Scientist: The target is the intraflagellar transport protein 25 homolog from Gamasina: MGFEYDVTMVSSYDTLYPCENITNGSGAGFWTTTGTYPQCLVITLKETTHVKSLELFSCNVKGLRIEGSASESEALNFEEITQQEIPPGNLQKTTVSDINGDFKHLKFDILSGHEHFASIHDLTVMNG

The starting nanobody, numbered sequentially, is: EVQLVESGGGLVQAGGSLRLSCVASGITFPNGFMAWYRQPPGNERDWVATILAEDTIYADSVKGRFTVSRDNAKNTLYLQMNSLEPEDTATYYCWDRRSRIWGQGTLVTVSS

This is the structural model for those sequences.
């Protein structure tokens, strides 16, 4: 079980696979990159929230950097939470634990991929 | 209206096998993102496995022993559990990402 969020920015967009699919509950919904790396996606929580962990299901992501911001203003001051290299796979699960920070926004930077493009299929923000 | 109904739980000896089923109704999206979770007595619900299209991924504790499959024609998700251990004792739930609906669960008890 995780916190509700909206996808508020993406660096690339495919009209066949809109980024809203991550949040709208579609069973095959995902966001896919459509340009060269790096690519990013930003989610915004309903309110500034104490985040303990993140869980991500993805495809072909290699370099992943996750950043957070507690900013309520237009100036989003992101700080790095983690940076990881993810093993190859068509269905990857990444868990980031022990975050213990207050964030309004989370930014997911796909720094590189194992193939020409990568995708995010599910993303959960948790306080436990 | 979406419903998920798990079945196939029961008492089994350690080393044995059991096959769980999760029948979905009201779902019209085959090959979707579905998962199995389990809740050991007195503990939190733990992730077991996920299937998306033909791809599967498993928790380390069950890898090599459990297999997820599905039959889209029957709207049924399966969990084949082999080489069961007492630590596998839990209520097993299926979950569907599209609807965000949980099933009612089916109890598996593994005796030593």
């Amino acid at each position: 079980m995780g916190f509700e969020y909206d996808v508020t920015m993406v660096s690339s967009y495919d009209t066949l696979y809109p980024c809203e699919n991550i949040t709208n509950g579609s069973g095959a919904g995902f966001w896919t990159t459509t340009g060269t790396y790096p690519q990013c996606l930003v989610i915004t929580l309903k309110e500034t929230t104490h985040v303990k962990s993140l869980e991500l299901f993805s495809c072909n992501v290699k370099g992943l950097r996750i950043e957070g911001s507690a900013s309520e203003s237009e100036a989003l001051n992101f700080e790095e939470i983690t940076q990881q290299e993810i093993p190859p796979g068509n269905l990857q699960k990444t868990t980031v634990s022990d975050i213990n920070g207050d964030f309004k926004h989370l930014k997911f930077d796909i720094l590189s991929g194992h193939e020409h493009f990568a995708s995010i299929h599910d993303l959960t923000v948790m306080n436990g | 209206e979406v419903q998920l109904v798990e079945s196939g739980g029961g008492l089994v000896q350690a080393g044995g096998s059991l096959r769980l089923s999760c029948v979905a109704s009201g779902i019209t999206f085959p090959n979707g993102f579905m998962a199995w979770y389990r809740q050991p007595p007195g503990n939190e619900r733990d992730w077991v496995a996920t299937i998306l299209a033909e791809d599967t991924i498993y928790a380390d504790s069950v890898k090599g022993r459990f297999t997820v499959s599905r039959d889209n024609a029957k709207n049924t998700l399966y969990l084949q559990m082999n080489s069961l251990e007492p630590e596998d004792t839990a209520t097993y739930y299926c979950w569907d990402r599209r609807s965000r609906i949980w099933g009612q669960g089916t109890l598996v008890t593994v005796s030593s």

All structures and changes in binding here come from prediction, not measurement. How does a mutant with I57V and R97K fare?

Colleague: Predicted binding is improved, so it becomes the parent sequence. In CDR2, V57 keeps target L91 and trades Q92 and K93 for target F57. In CDR3, lysine preserves arginine's salt bridge to target D122 and its hydrogen bonds to the I22 and H121 backbones. Neither conservative swap can be credited alone.

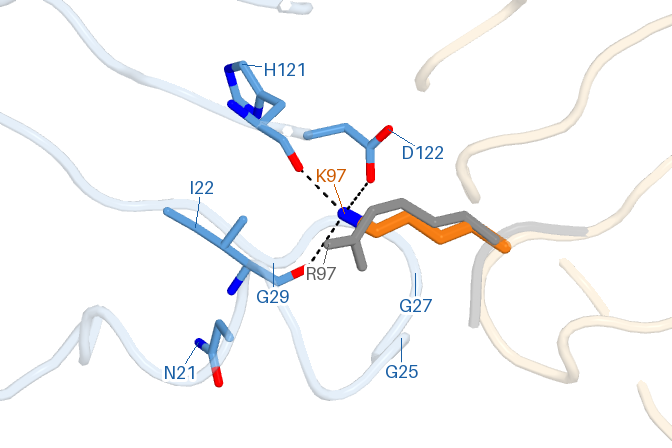
R97K, with the old side chain gray, the new one orange and target residues, including I22, H121 and D122, blue. Only one of the repeated predictions is pictured each time, with dashes for its possible hydrogen bonds; some don't hold up in repeat predictions, and the text doesn't count them.

Scientist: What about N31R with S99N?

Colleague: The pair is predicted to be neutral, and the parent sequence stays. Position 31 in CDR1 grazes target A28 before and G27 after, while position 99 in CDR3 loses a faint contact with target G25. Both seem peripheral.

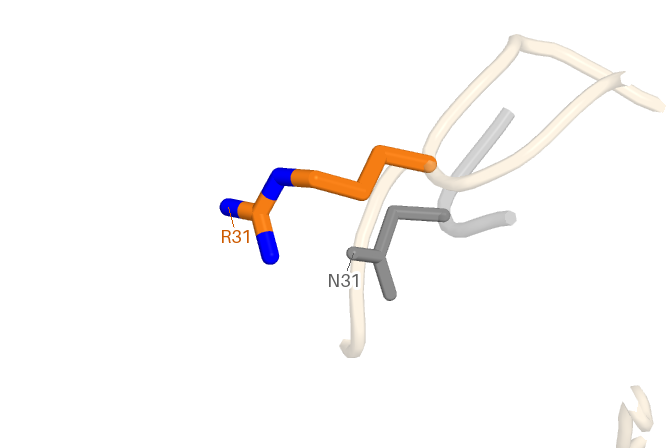
N31R, with no target residue near enough to draw.

Scientist: And D55L with S99L?

Colleague: Predicted binding is essentially unchanged, so neither is kept. In CDR2, L55 adds target N90 to aspartate's contact with L91, while L99 makes no lasting contact. Binder V57 gains target K93, but binder W47, L52 and R100 lose interactions, so gains and losses may cancel.

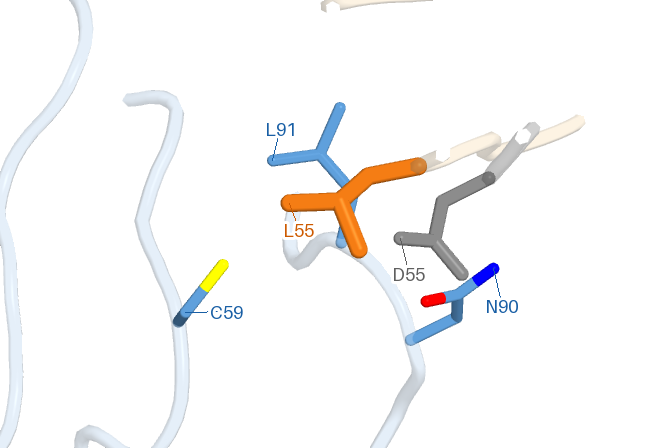
D55L beside target C59, N90 and L91.

Scientist: What do F33V and S99Q do?

Colleague: They are strongly disfavored by the calculation. In the parent sequence, F33 of CDR1 rests against target F57 and D122; the mutant has no reliable placement. Valine may be too small to replace that ring, though S99Q could contribute.

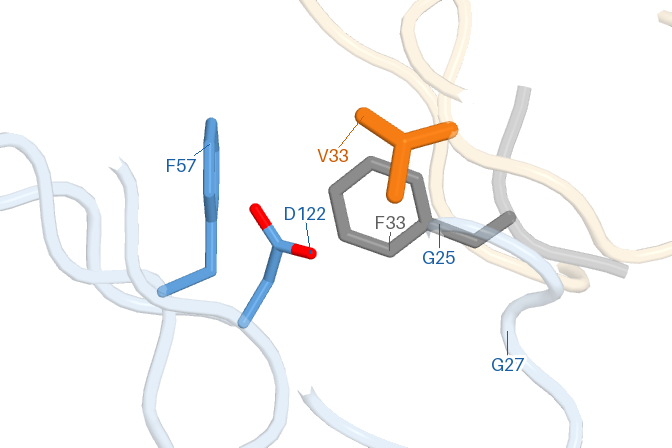
F33V with target G25, G27, F57 and D122.

Scientist: How about A53R with R100N?

Colleague: This mutant is predicted to be beneficial, and both swaps carry forward. In CDR2, R53 brushes target H121, where alanine had no stable contact. In CDR3, N100 gives up arginine's hydrogen bond to the target T23 backbone. These contacts don't explain the gain.

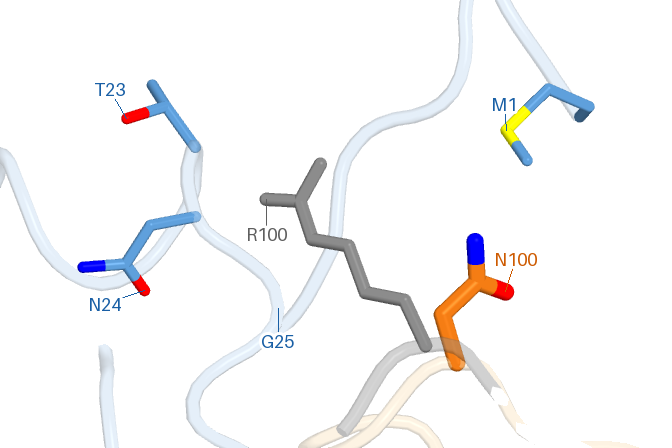
R100N near target M1, T23, N24 and G25.

Scientist: What happens with I51D alone?

Colleague: Predicted binding is sharply reduced, with no dependable complex. I51 in CDR2 only skims target L91, so that contact seems an unlikely cause. This position usually faces a nanobody's core, where a charge could disturb the loop's support.

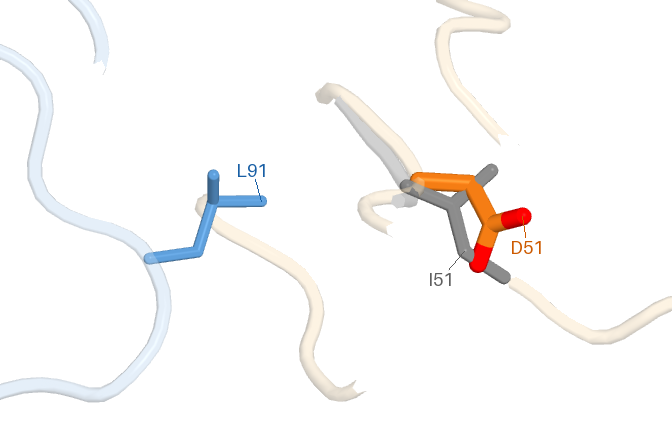
I51D laid onto the parent sequence's pose, near target L91.

Scientist: And F33D together with T50V?

Colleague: They are predicted to be highly deleterious, leaving the binding mode unresolved. Both F33 and T50, in CDR2, lie against target F57 in the parent sequence. Aspartate removes the ring and may repel target D122, while valine removes threonine's hydroxyl, but their effects can't be separated.

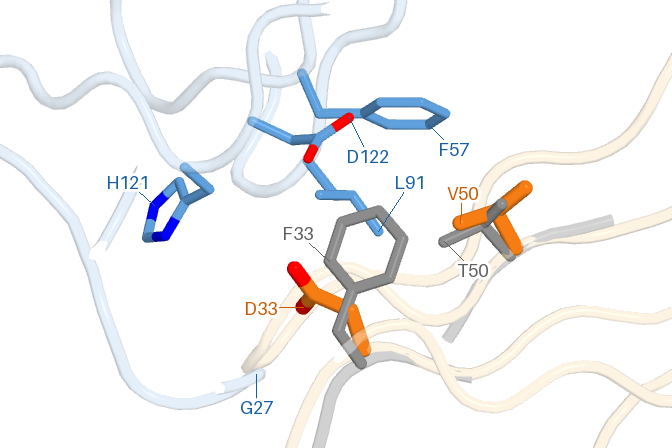
F33D and T50V laid onto the parent sequence's pose, with target F57, L91, H121 and D122.

Scientist: What does F33K do by itself?

Colleague: Predicted binding is reduced. Lysine still meets target F57 and D122, and adds salt bridges to E55 and D122 and a backbone hydrogen bond with G25. The binder shifts, its R53 engaging target G27 and H121 while its L52 and D55 lose target L91 and N90, respectively. The new polar contacts apparently don't make up for the ring.

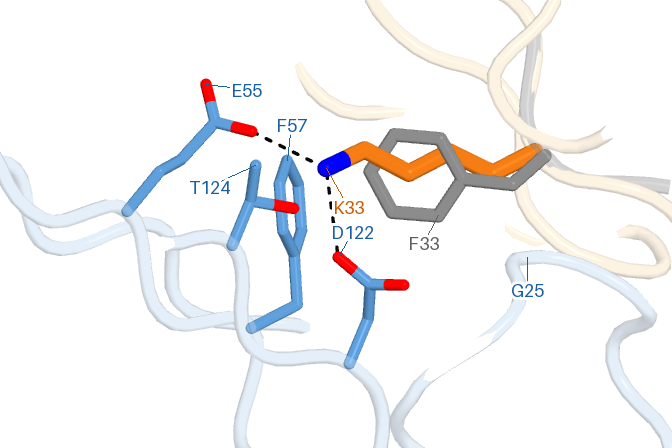
F33K with target G25, E55, F57 and D122, the old binder laid onto the new pose.

Scientist: And F33R with R53N?

Colleague: The calculation strongly disfavors this mutant and cannot place it with confidence. It replaces both the ring against target F57 and the arginine near target H121. Losing the ring is a plausible cause, given F33K, but R53N may share the blame.

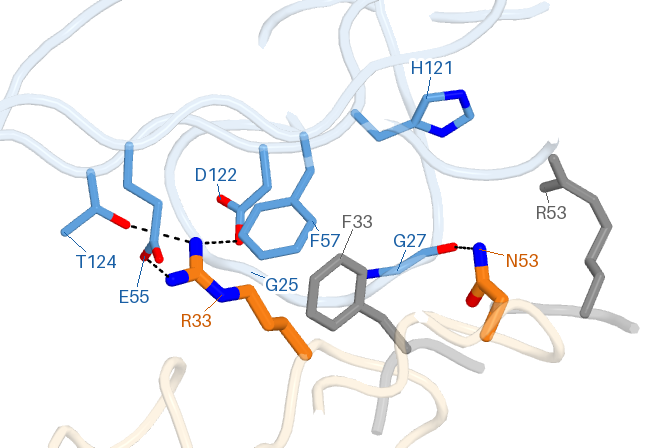
F33R and R53N among target E55, F57, H121 and D122.

Scientist: What about D55L with K97A?

Colleague: Predicted binding is greatly reduced, and no credible arrangement emerges. In the parent sequence, D55 touches target N90, while K97 pairs with target D122 and hydrogen-bonds to the H121 backbone. Alanine's side chain can do neither. Since D55L is tolerated alongside S99L, K97A is the likelier cause.

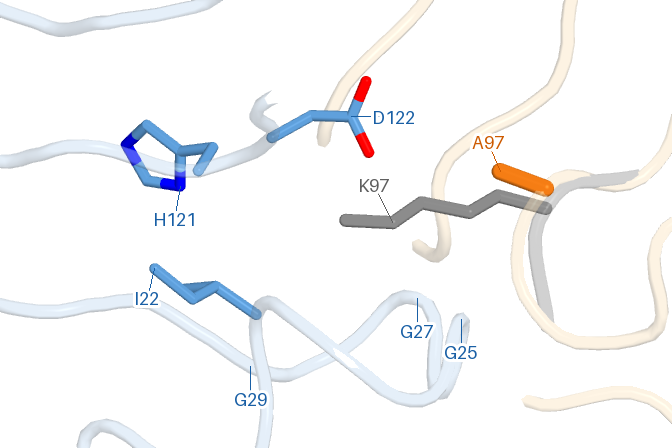
K97A laid onto the parent sequence's pose, with target I22, G25, H121 and D122.

Scientist: How do V57P and S99T fare?

Colleague: They are predicted to be severely deleterious, with no trustworthy complex. Binder V57 sits against target F57 and L91, whereas S99 hardly reaches target G25. Proline restricts the backbone and lacks an amide hydrogen, so it may distort the end of CDR2, although its effect isn't isolated.

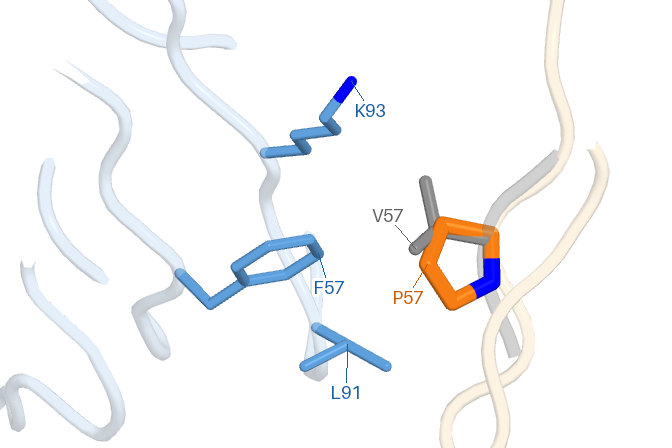
V57P laid onto the parent sequence's pose, beside target F57, L91 and K93.

Scientist: And D55L on its own?

Colleague: It is favored by the calculation and joins the parent sequence. Where aspartate touches target N90, leucine nestles against C59, L91 and H121, a patch that plausibly suits a nonpolar side chain. The binder shifts: its F33 gains a backbone hydrogen bond with target G25, its R53 reaches target G27, and its L52 leaves target L91. The earlier neutral mutant includes S99L and lacks A53R and R100N, so the benefit may depend on context.

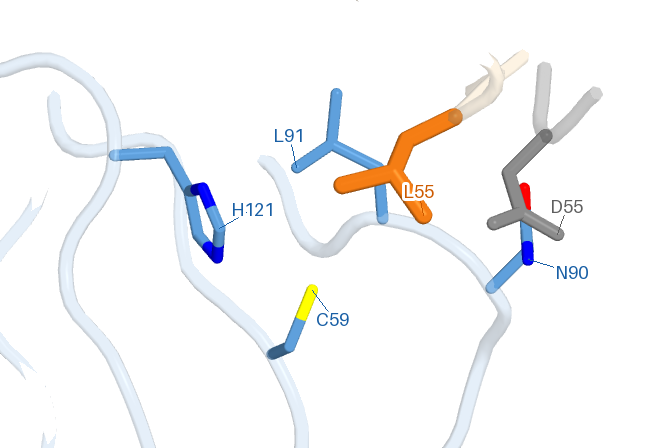
D55L with target C59, N90, L91 and H121.

Scientist: What does K97E do?

Colleague: Predicted binding is drastically reduced, and the binder's position becomes uncertain. Lysine now hydrogen-bonds to target T124 as well as forming the salt bridge with D122. Glutamate would probably replace that attraction with repulsion, which fits the K97A mutant in suggesting a need for positive charge.

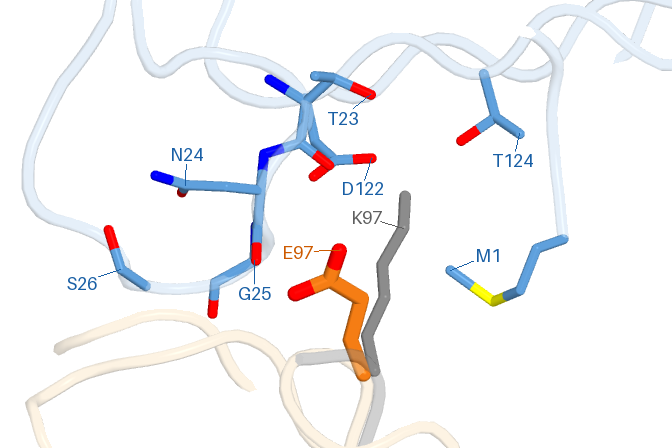
K97E laid onto the parent sequence's pose, near target G25, D122 and T124.

Scientist: What about F33Y?

Colleague: This swap is predicted to be deleterious. Tyrosine keeps the backbone hydrogen bond and the same neighbors, target G25, F57 and D122, so the contacts offer no explanation. Perhaps the added hydroxyl is costly to bury.

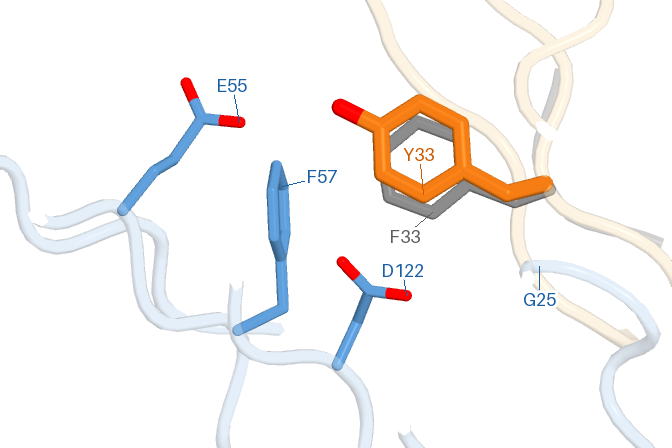
F33Y beside target G25, E55, F57 and D122.

Scientist: And N31S with F33S?

Colleague: The calculation disfavors the pair. S31 loses asparagine's light contact with target S26 and G27. S33 loses target F57 and the backbone bond, merely grazing G25 and D122. Binder K97 gains target G25, but binder R53 leaves G27. The missing ring probably matters more, judging from the other swaps at 33.

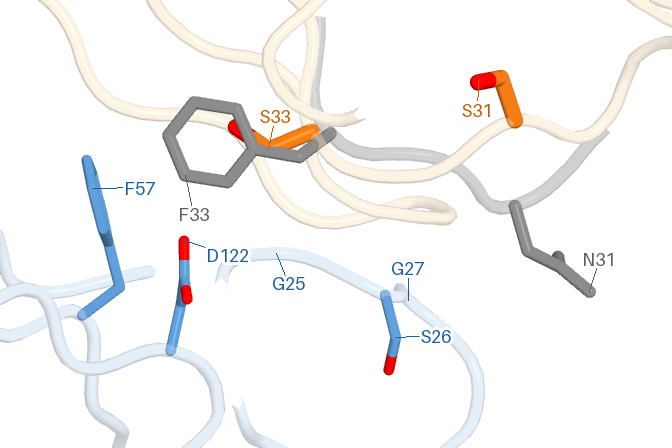
F33S and N31S with target G25, S26, G27, F57 and D122.

Scientist: How about G32S with T56P?

Colleague: Predicted binding is reduced. T56 in CDR2 hydrogen-bonds to target N90 through both side chain and backbone, and pairs backbones with L91; proline keeps only glancing contact. In CDR1, S32 loses glycine's slight contact with target G25 to G27, and binder F33, R53 and L55 also lose interactions. Either swap could be unsettling its loop.

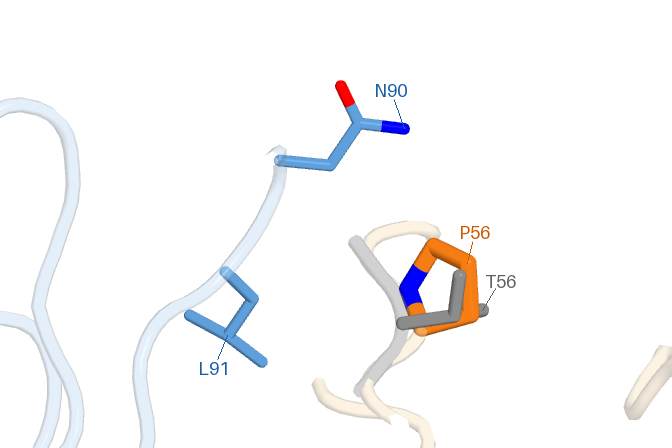
T56P beside target N90 and L91.

Scientist: Which design comes out best overall?

Colleague: The one carrying A53R, D55L, I57V, R97K and R100N. Its predicted binding is greatly improved over the start, and its interface is modelled with moderate confidence. Its sequence is: EVQLVESGGGLVQAGGSLRLSCVASGITFPNGFMAWYRQPPGNERDWVATILRELTVYADSVKGRFTVSRDNAKNTLYLQMNSLEPEDTATYYCWDKRSNIWGQGTLVTVSS

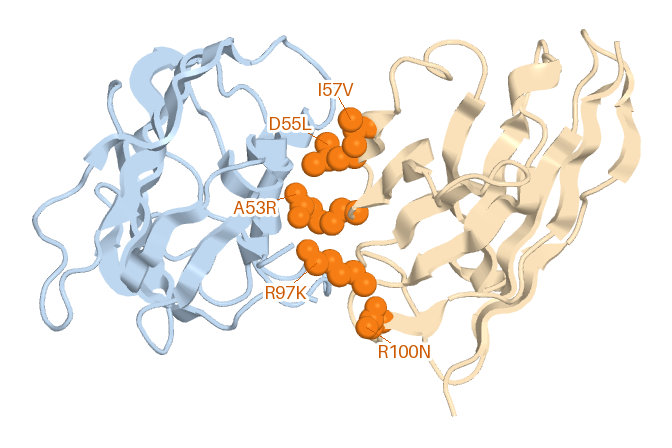
The whole final complex, with the target pale blue, the binder pale orange and side chains that differ from the start as orange spheres.

Scientist: So what does this target want from a binder?

Colleague: The predictions favor phenylalanine at binder position 33, against target G25, F57 and D122, and a positive side chain at 97 to pair with target D122. In CDR2, they favor leucine at 55 against target C59, L91 and H121, at least in the final background. Binder T56 supplies hydrogen bonds to target N90 and L91, and an aliphatic side chain at binder 57 covers target F57, L91 and K93. Binder W47, T50, L52 and R53 complete the modelled interface, though no single swap tests them.

The predictions argue against replacing F33, even with tyrosine, and against acidic residues at 51 or 97. Alanine at 97 and proline at 56 or 57 also look unfavorable, although that evidence comes only from paired swaps.